The starting design was a 71-residue minibinder that lay along an exposed strand of its target, diadenosine tetraphosphate hydrolase.

Target sequence: MTACLPCELEEADAAAVVYRDDTWSCEIASGYDVPGWFILRLRRHAEGWSGATAEELAGFGPLSQRLVAAIQQATDAPTVYFLSFGENYPHFHFLVITRPADLPPELKGAAILAQRAEHRDLDAALAGGAEVRAALAVSPL

Starting design: NIKEEAKKILKENGYAIILLVYRGGKLYIQLTDPENTIIKEVEVPANDYPTVAKKMLEFGKIREELIKEAQ

Predicted complex (target, then binder):
């Protein structure tokens, strides 16, 4: 098995794909299967944040704003997290998490990952992904 | 124990984590240590895309340096 799990998402089923253009892709966070969790990745295997081009990074802001707006429209969540982990998968990506308004204070930030086992539900994750995909399709430019 | 599981997950997923928090039209970029303590934070208007990109590069460099020093 290859060492790059973000690259493997290129083969994700269409039902799991929330957004894809020539540069970026967003899928439900397969493996975690938590509703409202996604992986946003560069499609190119760019290693580290320094491996991304200036053009790729310039595109991040507008895309992330569209994605956040779509998530908030679908869920009404006031806060969205993008988490970047530095050591295990150097491929440029974020774990995108819809943050509930009532999250316990000790779970703020990356500690929110501790909730993954309790909230695993693949069917709900796929349904939530479809809602975000639909919201992205009607978003104005 | 949720706190102990959170620390284990952070350790397994990286020495230093960059977190982008989107809330209320603002973007907070945070660098955290393995104990989930914020080392550095900046607030940027989320639609100030050039500044967002610049701050991401700055935080990425800081994290790379911290990872090298820890090794």
């Amino acid at each position: 098995m290859t060492a790059c799990l973000p690259c493997e998402l290129e083969e994700a089923d269409a039902a799991a794909v929330v957004y894809r253009d020539d540069t970026w892709s967003c899928e439900i966070a397969s493996g975690y299967d938590v509703p409202g969790w996604f992986i946003l990745r560069l499609r190119r295997h760019a290693e580290g944040w320094s491996g991304a081009t200036a053009e790729e990074l310039a595109g991040f802001g507008p895309l992330s704003q569209r994605l956040v707006a779509a998530i908030q429209q679908a869920t009404d969540a006031p806060t969205v997290y993008f988490l970047s982990f530095g050591e295990n998968y150097p491929h440029f990506h974020f774990l995108v998490i819809t943050r509930p308004a009532d999250l316990p204070p000790e779970l703020k930030g990356a500690a929110i990952l501790a909730q993954r086992a309790e909230h695993r539900d693949l069917d709900a994750a796929l349904a939530g992904g479809a809602e975000v995909r639909a919201a992205l399709a009607v978003s104005p430019l | 124990n949720i706190k102990e599981e959170a620390k284990k997950i952070l350790k397994e997923n990286g020495y230093a984590i960059i977190l982008l928090v989107y809330r209320g039209g603002k973007l907070y970029i945070q660098l955290t240590d393995p104990e989930n303590t914020i080392i550095k934070e900046v607030e940027v208007p989320a639609n100030d895309y050039p500044t967002v990109a610049k701050k991401m590069l700055e935080f990425g460099k800081i994290r790379e340096e911290l990872i090298k020093e820890a090794q």

The binder's first strand paired with the target's, with backbone hydrogen bonds running from Ile18, Leu20 and Tyr22 to target Ser84, Phe82 and Val80. Its first helix rested against the target's stretch from Glu106 to Arg116, and its second covered a surface that included target Trp49 and Phe60.

All structures and outcomes here were computed, not measured in experiments. Each step changed the best binder so far, called the reference, and was judged against it.

## Step 1: Position 63

The variant with valine in place of Arg63 was predicted to bind less tightly than the reference. From the second helix, the arginine had hydrogen-bonded to the side chain and backbone of target Ser84 and rested against Gly86. Valine, short and nonpolar, made no lasting contact, which probably explained the loss. The change was dropped.

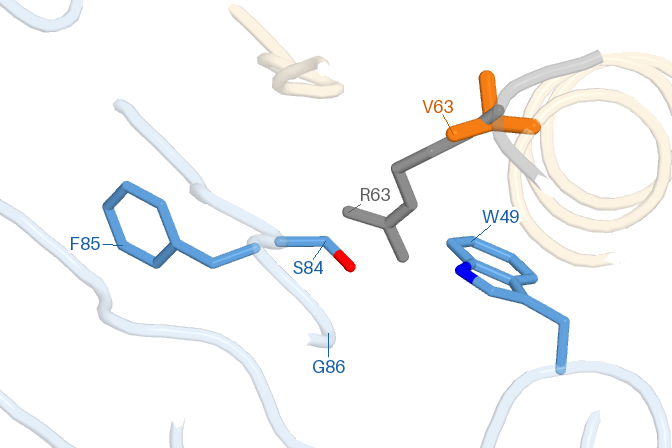
Valine (orange) in place of Arg63 (gray), with target Trp49, Ser84, Phe85 and Gly86 in blue. Here and below, any dashes link polar atoms that lie close in one sampled model; the text goes by what most predictions agree on, which may be fewer bonds.

## Step 2: Position 56

What valine in place of Met56 did to predicted binding was leave it about the same. This second-helix methionine had touched target Trp49, Phe60 and Phe94. Valine no longer reached Phe94, but binder Val52 now met target Phe60, perhaps compensating. The reference kept its methionine.

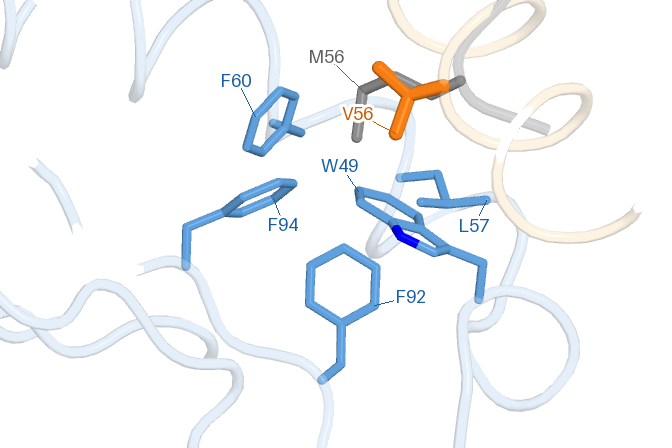
Valine in place of Met56, near target Trp49, Phe60 and Phe94.

## Step 3: Positions 23 and 49

Lysine in place of Arg23 and histidine in place of Tyr49 left an about equally good binder in the model. On the strand, lysine only grazed target Pro78 and Thr79, as arginine had. In the second helix, histidine still lay against target Gly61 and Pro62, and exchanged packing against Gln65 for a hydrogen bond. Neither change was kept.

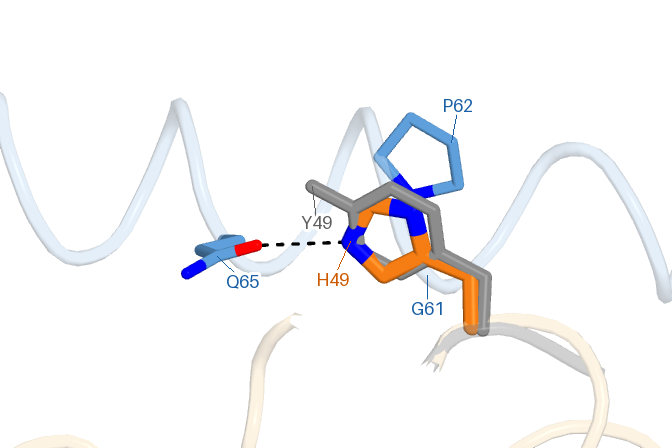
Histidine in place of Tyr49, beside target Gly61, Pro62 and Gln65.

## Step 4: Position 63

When glutamine was put in place of Arg63, predicted binding went up. Glutamine gave up the bond to the side chain of target Ser84, kept the one to its backbone, and added bonds to Trp49 and the Phe85 backbone. Neighbouring binder Glu64 also engaged target Trp49. An amide can both donate and accept hydrogen bonds, which may have suited this site better than arginine's donor-only group. This variant became the reference.

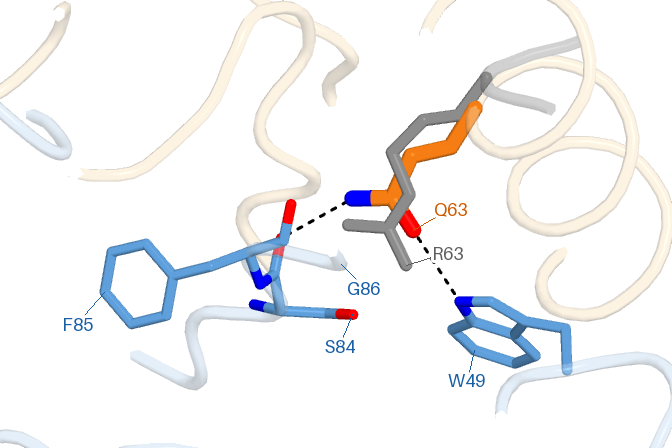
Glutamine in place of Arg63, among target Trp49, Ser84, Phe85 and Gly86.

## Step 5: Positions 15 and 22

The variant with tryptophan in place of Tyr15 and phenylalanine in place of Tyr22 was modelled to bind about as tightly as the reference. Either ring at loop position 15 merely brushed target Glu87. On the strand, phenylalanine lost the hydrogen bond to target Ser64, but kept the packing and backbone pairing and also reached Phe60. The hydroxyl therefore seemed dispensable. Both changes were set aside.

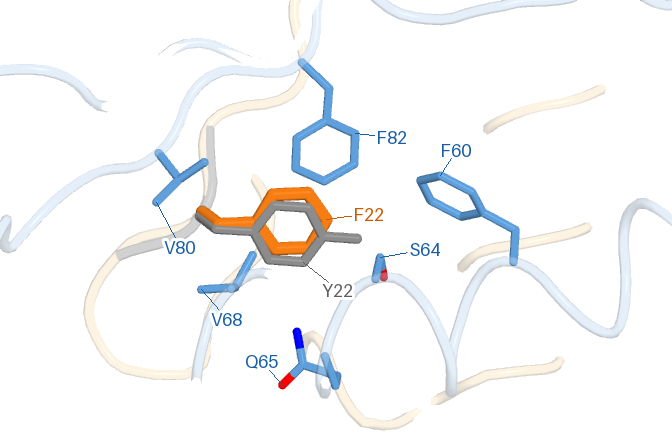
Phenylalanine in place of Tyr22, with target Phe60, Ser64, Val68, Val80 and Phe82.

## Step 6: Positions 13 and 15

What alanine in place of Asn13 and proline in place of Tyr15 did to computed binding was strengthen it. In the first helix, alanine stayed against target Phe85 but lost asparagine's hydrogen bond to Asn88. Proline, like tyrosine, hardly met target Glu87. These contacts did not explain the gain. Proline may have stiffened the loop, but neither change was tested alone. Both entered the reference.

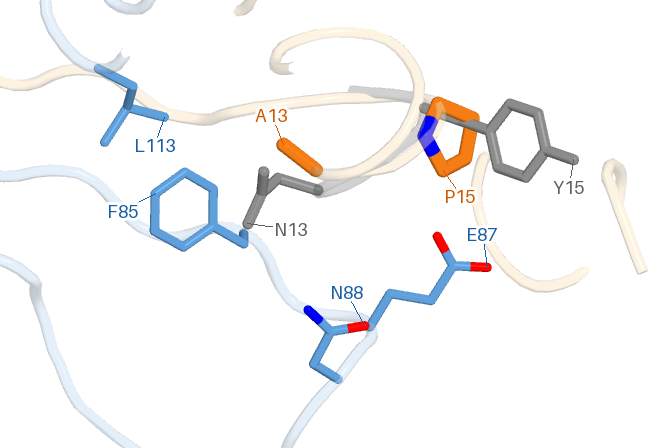
Alanine in place of Asn13 and proline in place of Tyr15, near target Phe85, Glu87, Asn88 and Leu113.

## Step 7: Positions 47 and 57

Aspartate in place of Asn47 and tryptophan in place of Leu57 left the binder about as good by prediction. Loop position 47 remained at the fringe of target Gln65. In the second helix, tryptophan settled against the target's Trp49, Ser50 and Leu57, a surface the leucine had only skimmed, while binder Ala46 lost touch with target Gln65. The reference stood.

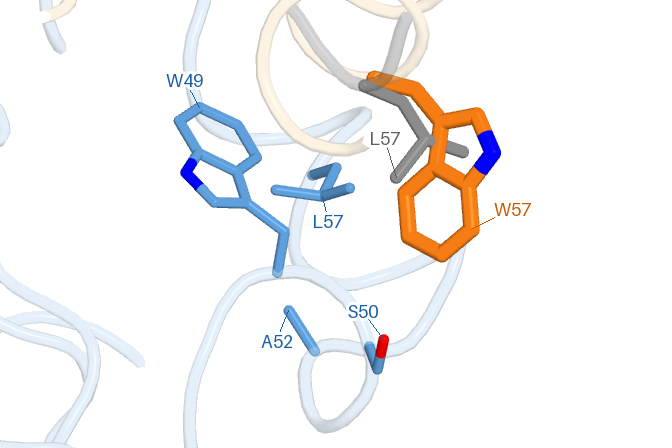
Tryptophan in place of binder Leu57, beside the target's Trp49, Ser50 and Leu57.

## Step 8: Position 49

With phenylalanine in place of Tyr49, predicted binding stayed flat. The new ring covered target Gly61, Pro62 and Gln65 just as the old one had, suggesting that this patch of helix had little use for the hydroxyl. Tyrosine was retained.

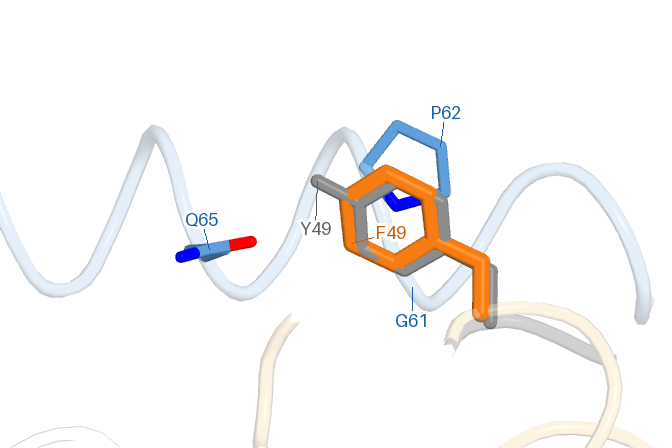
Phenylalanine in place of Tyr49, with target Gly61, Pro62 and Gln65.

## Step 9: Positions 24 and 47

The variant with serine in place of Gly24 and aspartate in place of Asn47 was expected to bind about as well as the reference. Serine lost glycine's faint contact with target Pro78, and aspartate, like asparagine, scarcely reached Gln65. Both loop positions probably lay too far out to matter much, and neither change went forward.

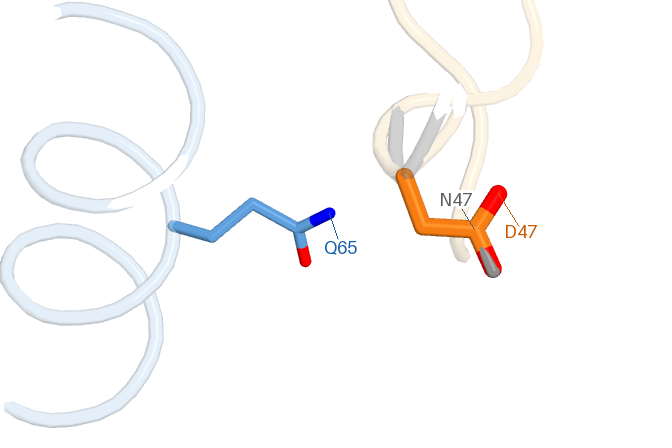
Aspartate in place of Asn47, near target Gln65.

## Step 10: Position 15

The predicted effect of histidine in place of Pro15 was to leave binding as it was. Where proline had only grazed target Glu87, histidine packed against it and hydrogen-bonded through both backbone and side chain. Such bonds compete with water and may have added little overall. Proline stayed.

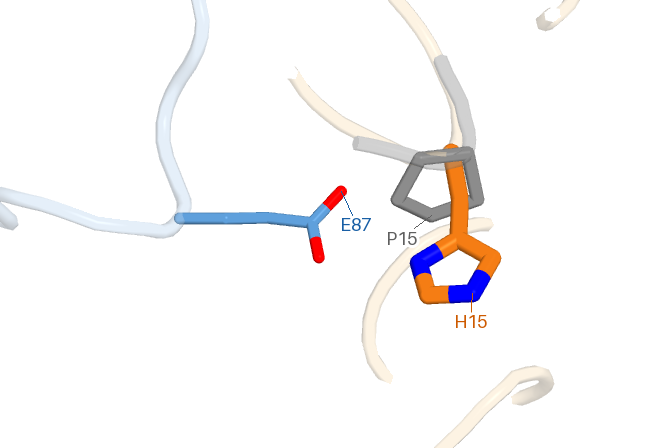
Histidine in place of Pro15, beside target Glu87.

## Step 11: Position 63

Arginine in place of Gln63 left a weaker binder in the model. It recovered the bond to the side chain of target Ser84 but gave up those to Trp49 and the Phe85 backbone, and binder Glu64 no longer leaned on target Trp49. The preference seen in step 4 thus held in a different background, and glutamine remained.

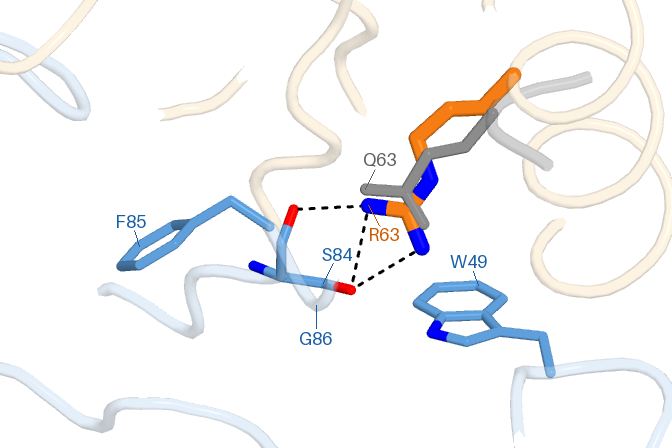
Arginine in place of Gln63, among target Trp49, Ser84, Phe85 and Gly86.

## Step 12: Positions 10 and 18

When isoleucine was put in place of Leu10 and leucine in place of Ile18, computed binding held level. Position 10, in the first helix, still met target Ala110 and Ala111, while position 18, on the strand, still touched target Trp49 and paired with Ser84. Some contacts elsewhere lapsed, including the bond from binder Gln63 to target Phe85, without evident cost. Neither change was adopted.

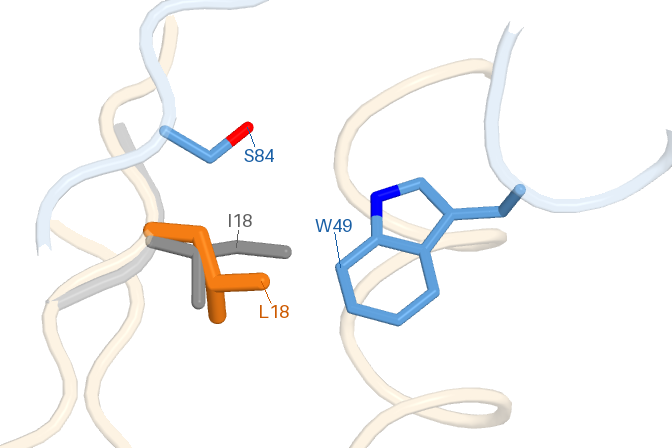
Leucine in place of Ile18, with target Trp49 and Ser84.

## Step 13: Position 12

The variant with lysine in place of Glu12 was predicted to bind about as tightly as the reference. Either residue, near the end of the first helix, made only glancing contact with target Asn88, which probably explained why reversing the charge mattered so little. Glutamate was kept.

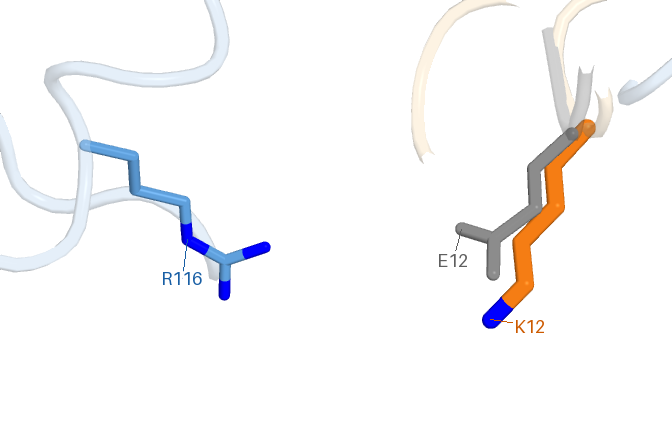
Lysine in place of Glu12, shown with target Arg116.

## Step 14: Positions 13 and 18

What leucine in place of Ala13 and valine in place of Ile18 did to modelled binding was strengthen it. Leucine kept the contact with target Phe85 and extended to Leu113, while the smaller valine preserved the packing against Trp49 and the pairing with Ser84. Elsewhere, the binder's second helix gained some packing and its strand lost some. Bridging the target's nonpolar side chains from position 13 plausibly helped, but the credit belonged to the pair, and both joined the reference.

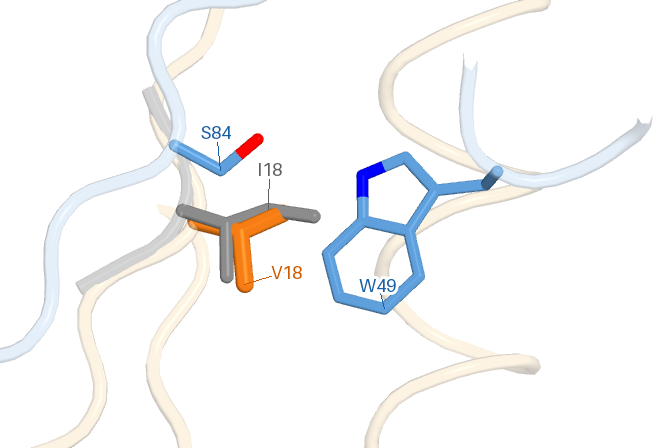
Valine in place of Ile18, with target Trp49 and Ser84.

## Step 15: Positions 20 and 53

Methionine in place of Leu20 and threonine in place of Ala53 left a binder of about equal predicted strength. On the strand, methionine kept leucine's contacts with target Phe60 and Phe82 and stretched to Phe94. In the second helix, threonine pressed against the target's Leu57 and Ala58, which alanine had hardly reached. The added contact brought no clear benefit, and the reference was unchanged.

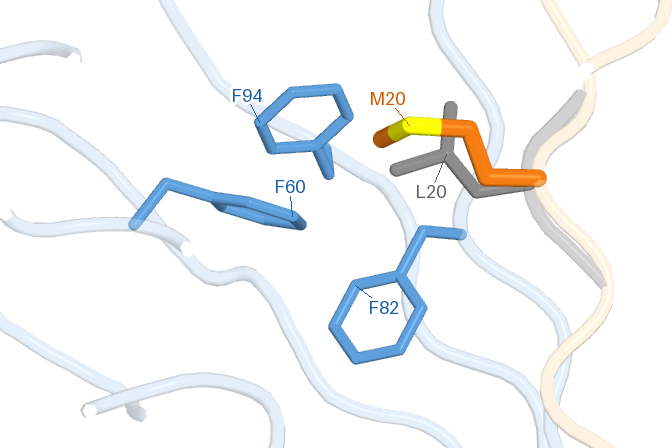
Methionine in place of Leu20, among target Phe60, Phe82 and Phe94.

## Step 16: Positions 20 and 57

With methionine in place of Leu20 and tyrosine in place of Leu57, predicted binding stayed flat. Methionine again reached target Phe94. Tyrosine lay against the target's Trp49 and Leu57, as the binder's leucine by now did, and binder Lys61 gained a hydrogen bond to target Ser50. Neither change was carried forward.

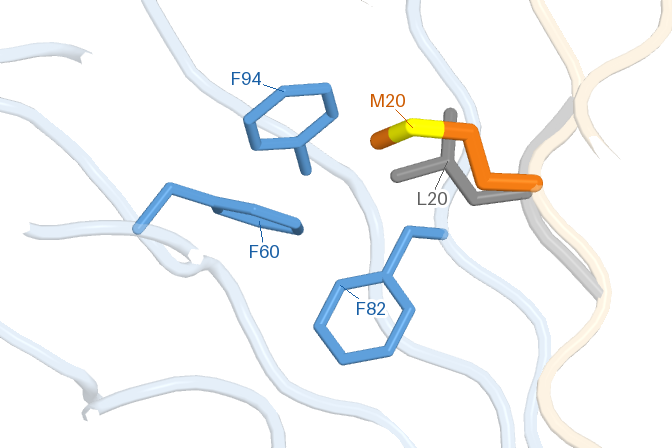
Methionine in place of Leu20, with target Phe60, Phe82 and Phe94.

## Step 17: Positions 18 and 20

The variant with tyrosine in place of Val18 and tryptophan in place of Leu20 was predicted to bind far less tightly than the reference. Backbone pairing survived, and the rings added packing against target Ser84 and Phe94, respectively. However, binder Val52 and Leu57 lost contact with the target's Phe60 and Leu57, and binder Gln63 lost its bond to target Phe85. The extra bulk on the strand may have propped the second helix away, though neither ring could be blamed alone. Both were discarded.

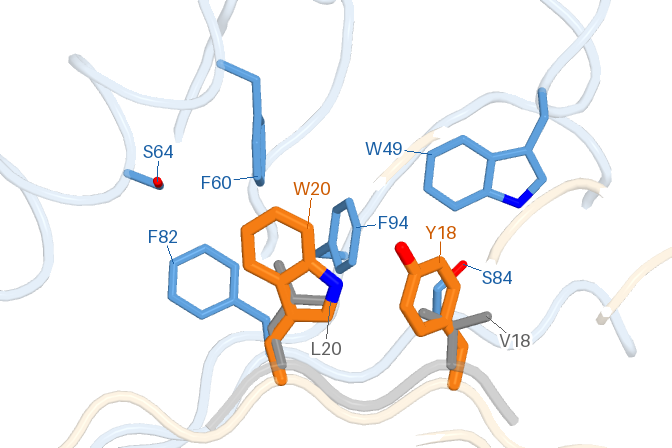
Tyrosine in place of Val18 and tryptophan in place of Leu20, with target Trp49, Phe60, Phe82, Ser84 and Phe94.

## The resulting design

The best design was the one from step 14, predicted to bind far better than the start. It carried leucine in place of Asn13, proline in place of Tyr15, valine in place of Ile18 and glutamine in place of Arg63.

Final design: NIKEEAKKILKELGPAIVLLVYRGGKLYIQLTDPENTIIKEVEVPANDYPTVAKKMLEFGKIQEELIKEAQ

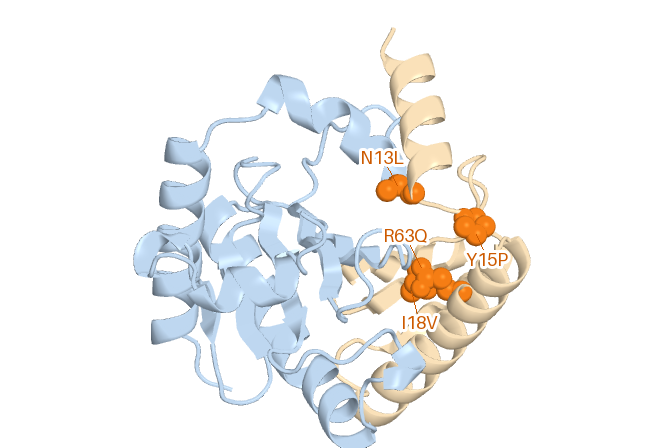
The final complex, with the target pale blue, the binder pale orange and the side chains that differ from the start as orange spheres.

## What the target wanted

The predictions favored a binder whose strand paired, through positions 18, 20 and 22, with target Ser84, Phe82 and Val80. Modest aliphatic side chains suited 18 and 20, and either tyrosine or phenylalanine served at 22. Nonpolar residues on the first helix covered the target from Ala110 to Ala114, and leucine at 13, introduced alongside valine at 18, linked target Phe85 and Leu113. Proline at 15 also arrived in a favorable pair, though histidine did as well.

On the second helix, the clearest preference was for glutamine at 63, bonding to target Trp49 and the backbone of Ser84 and Phe85. Binder position 49 accepted each ring tried, 56 took methionine or valine, and 57 took leucine or an aromatic residue.

The predictions argued against valine or arginine at 63, and against large aromatic residues at 18 and 20 together. They showed little return from the changes at peripheral positions 12, 24 and 47, or from extra contact for its own sake.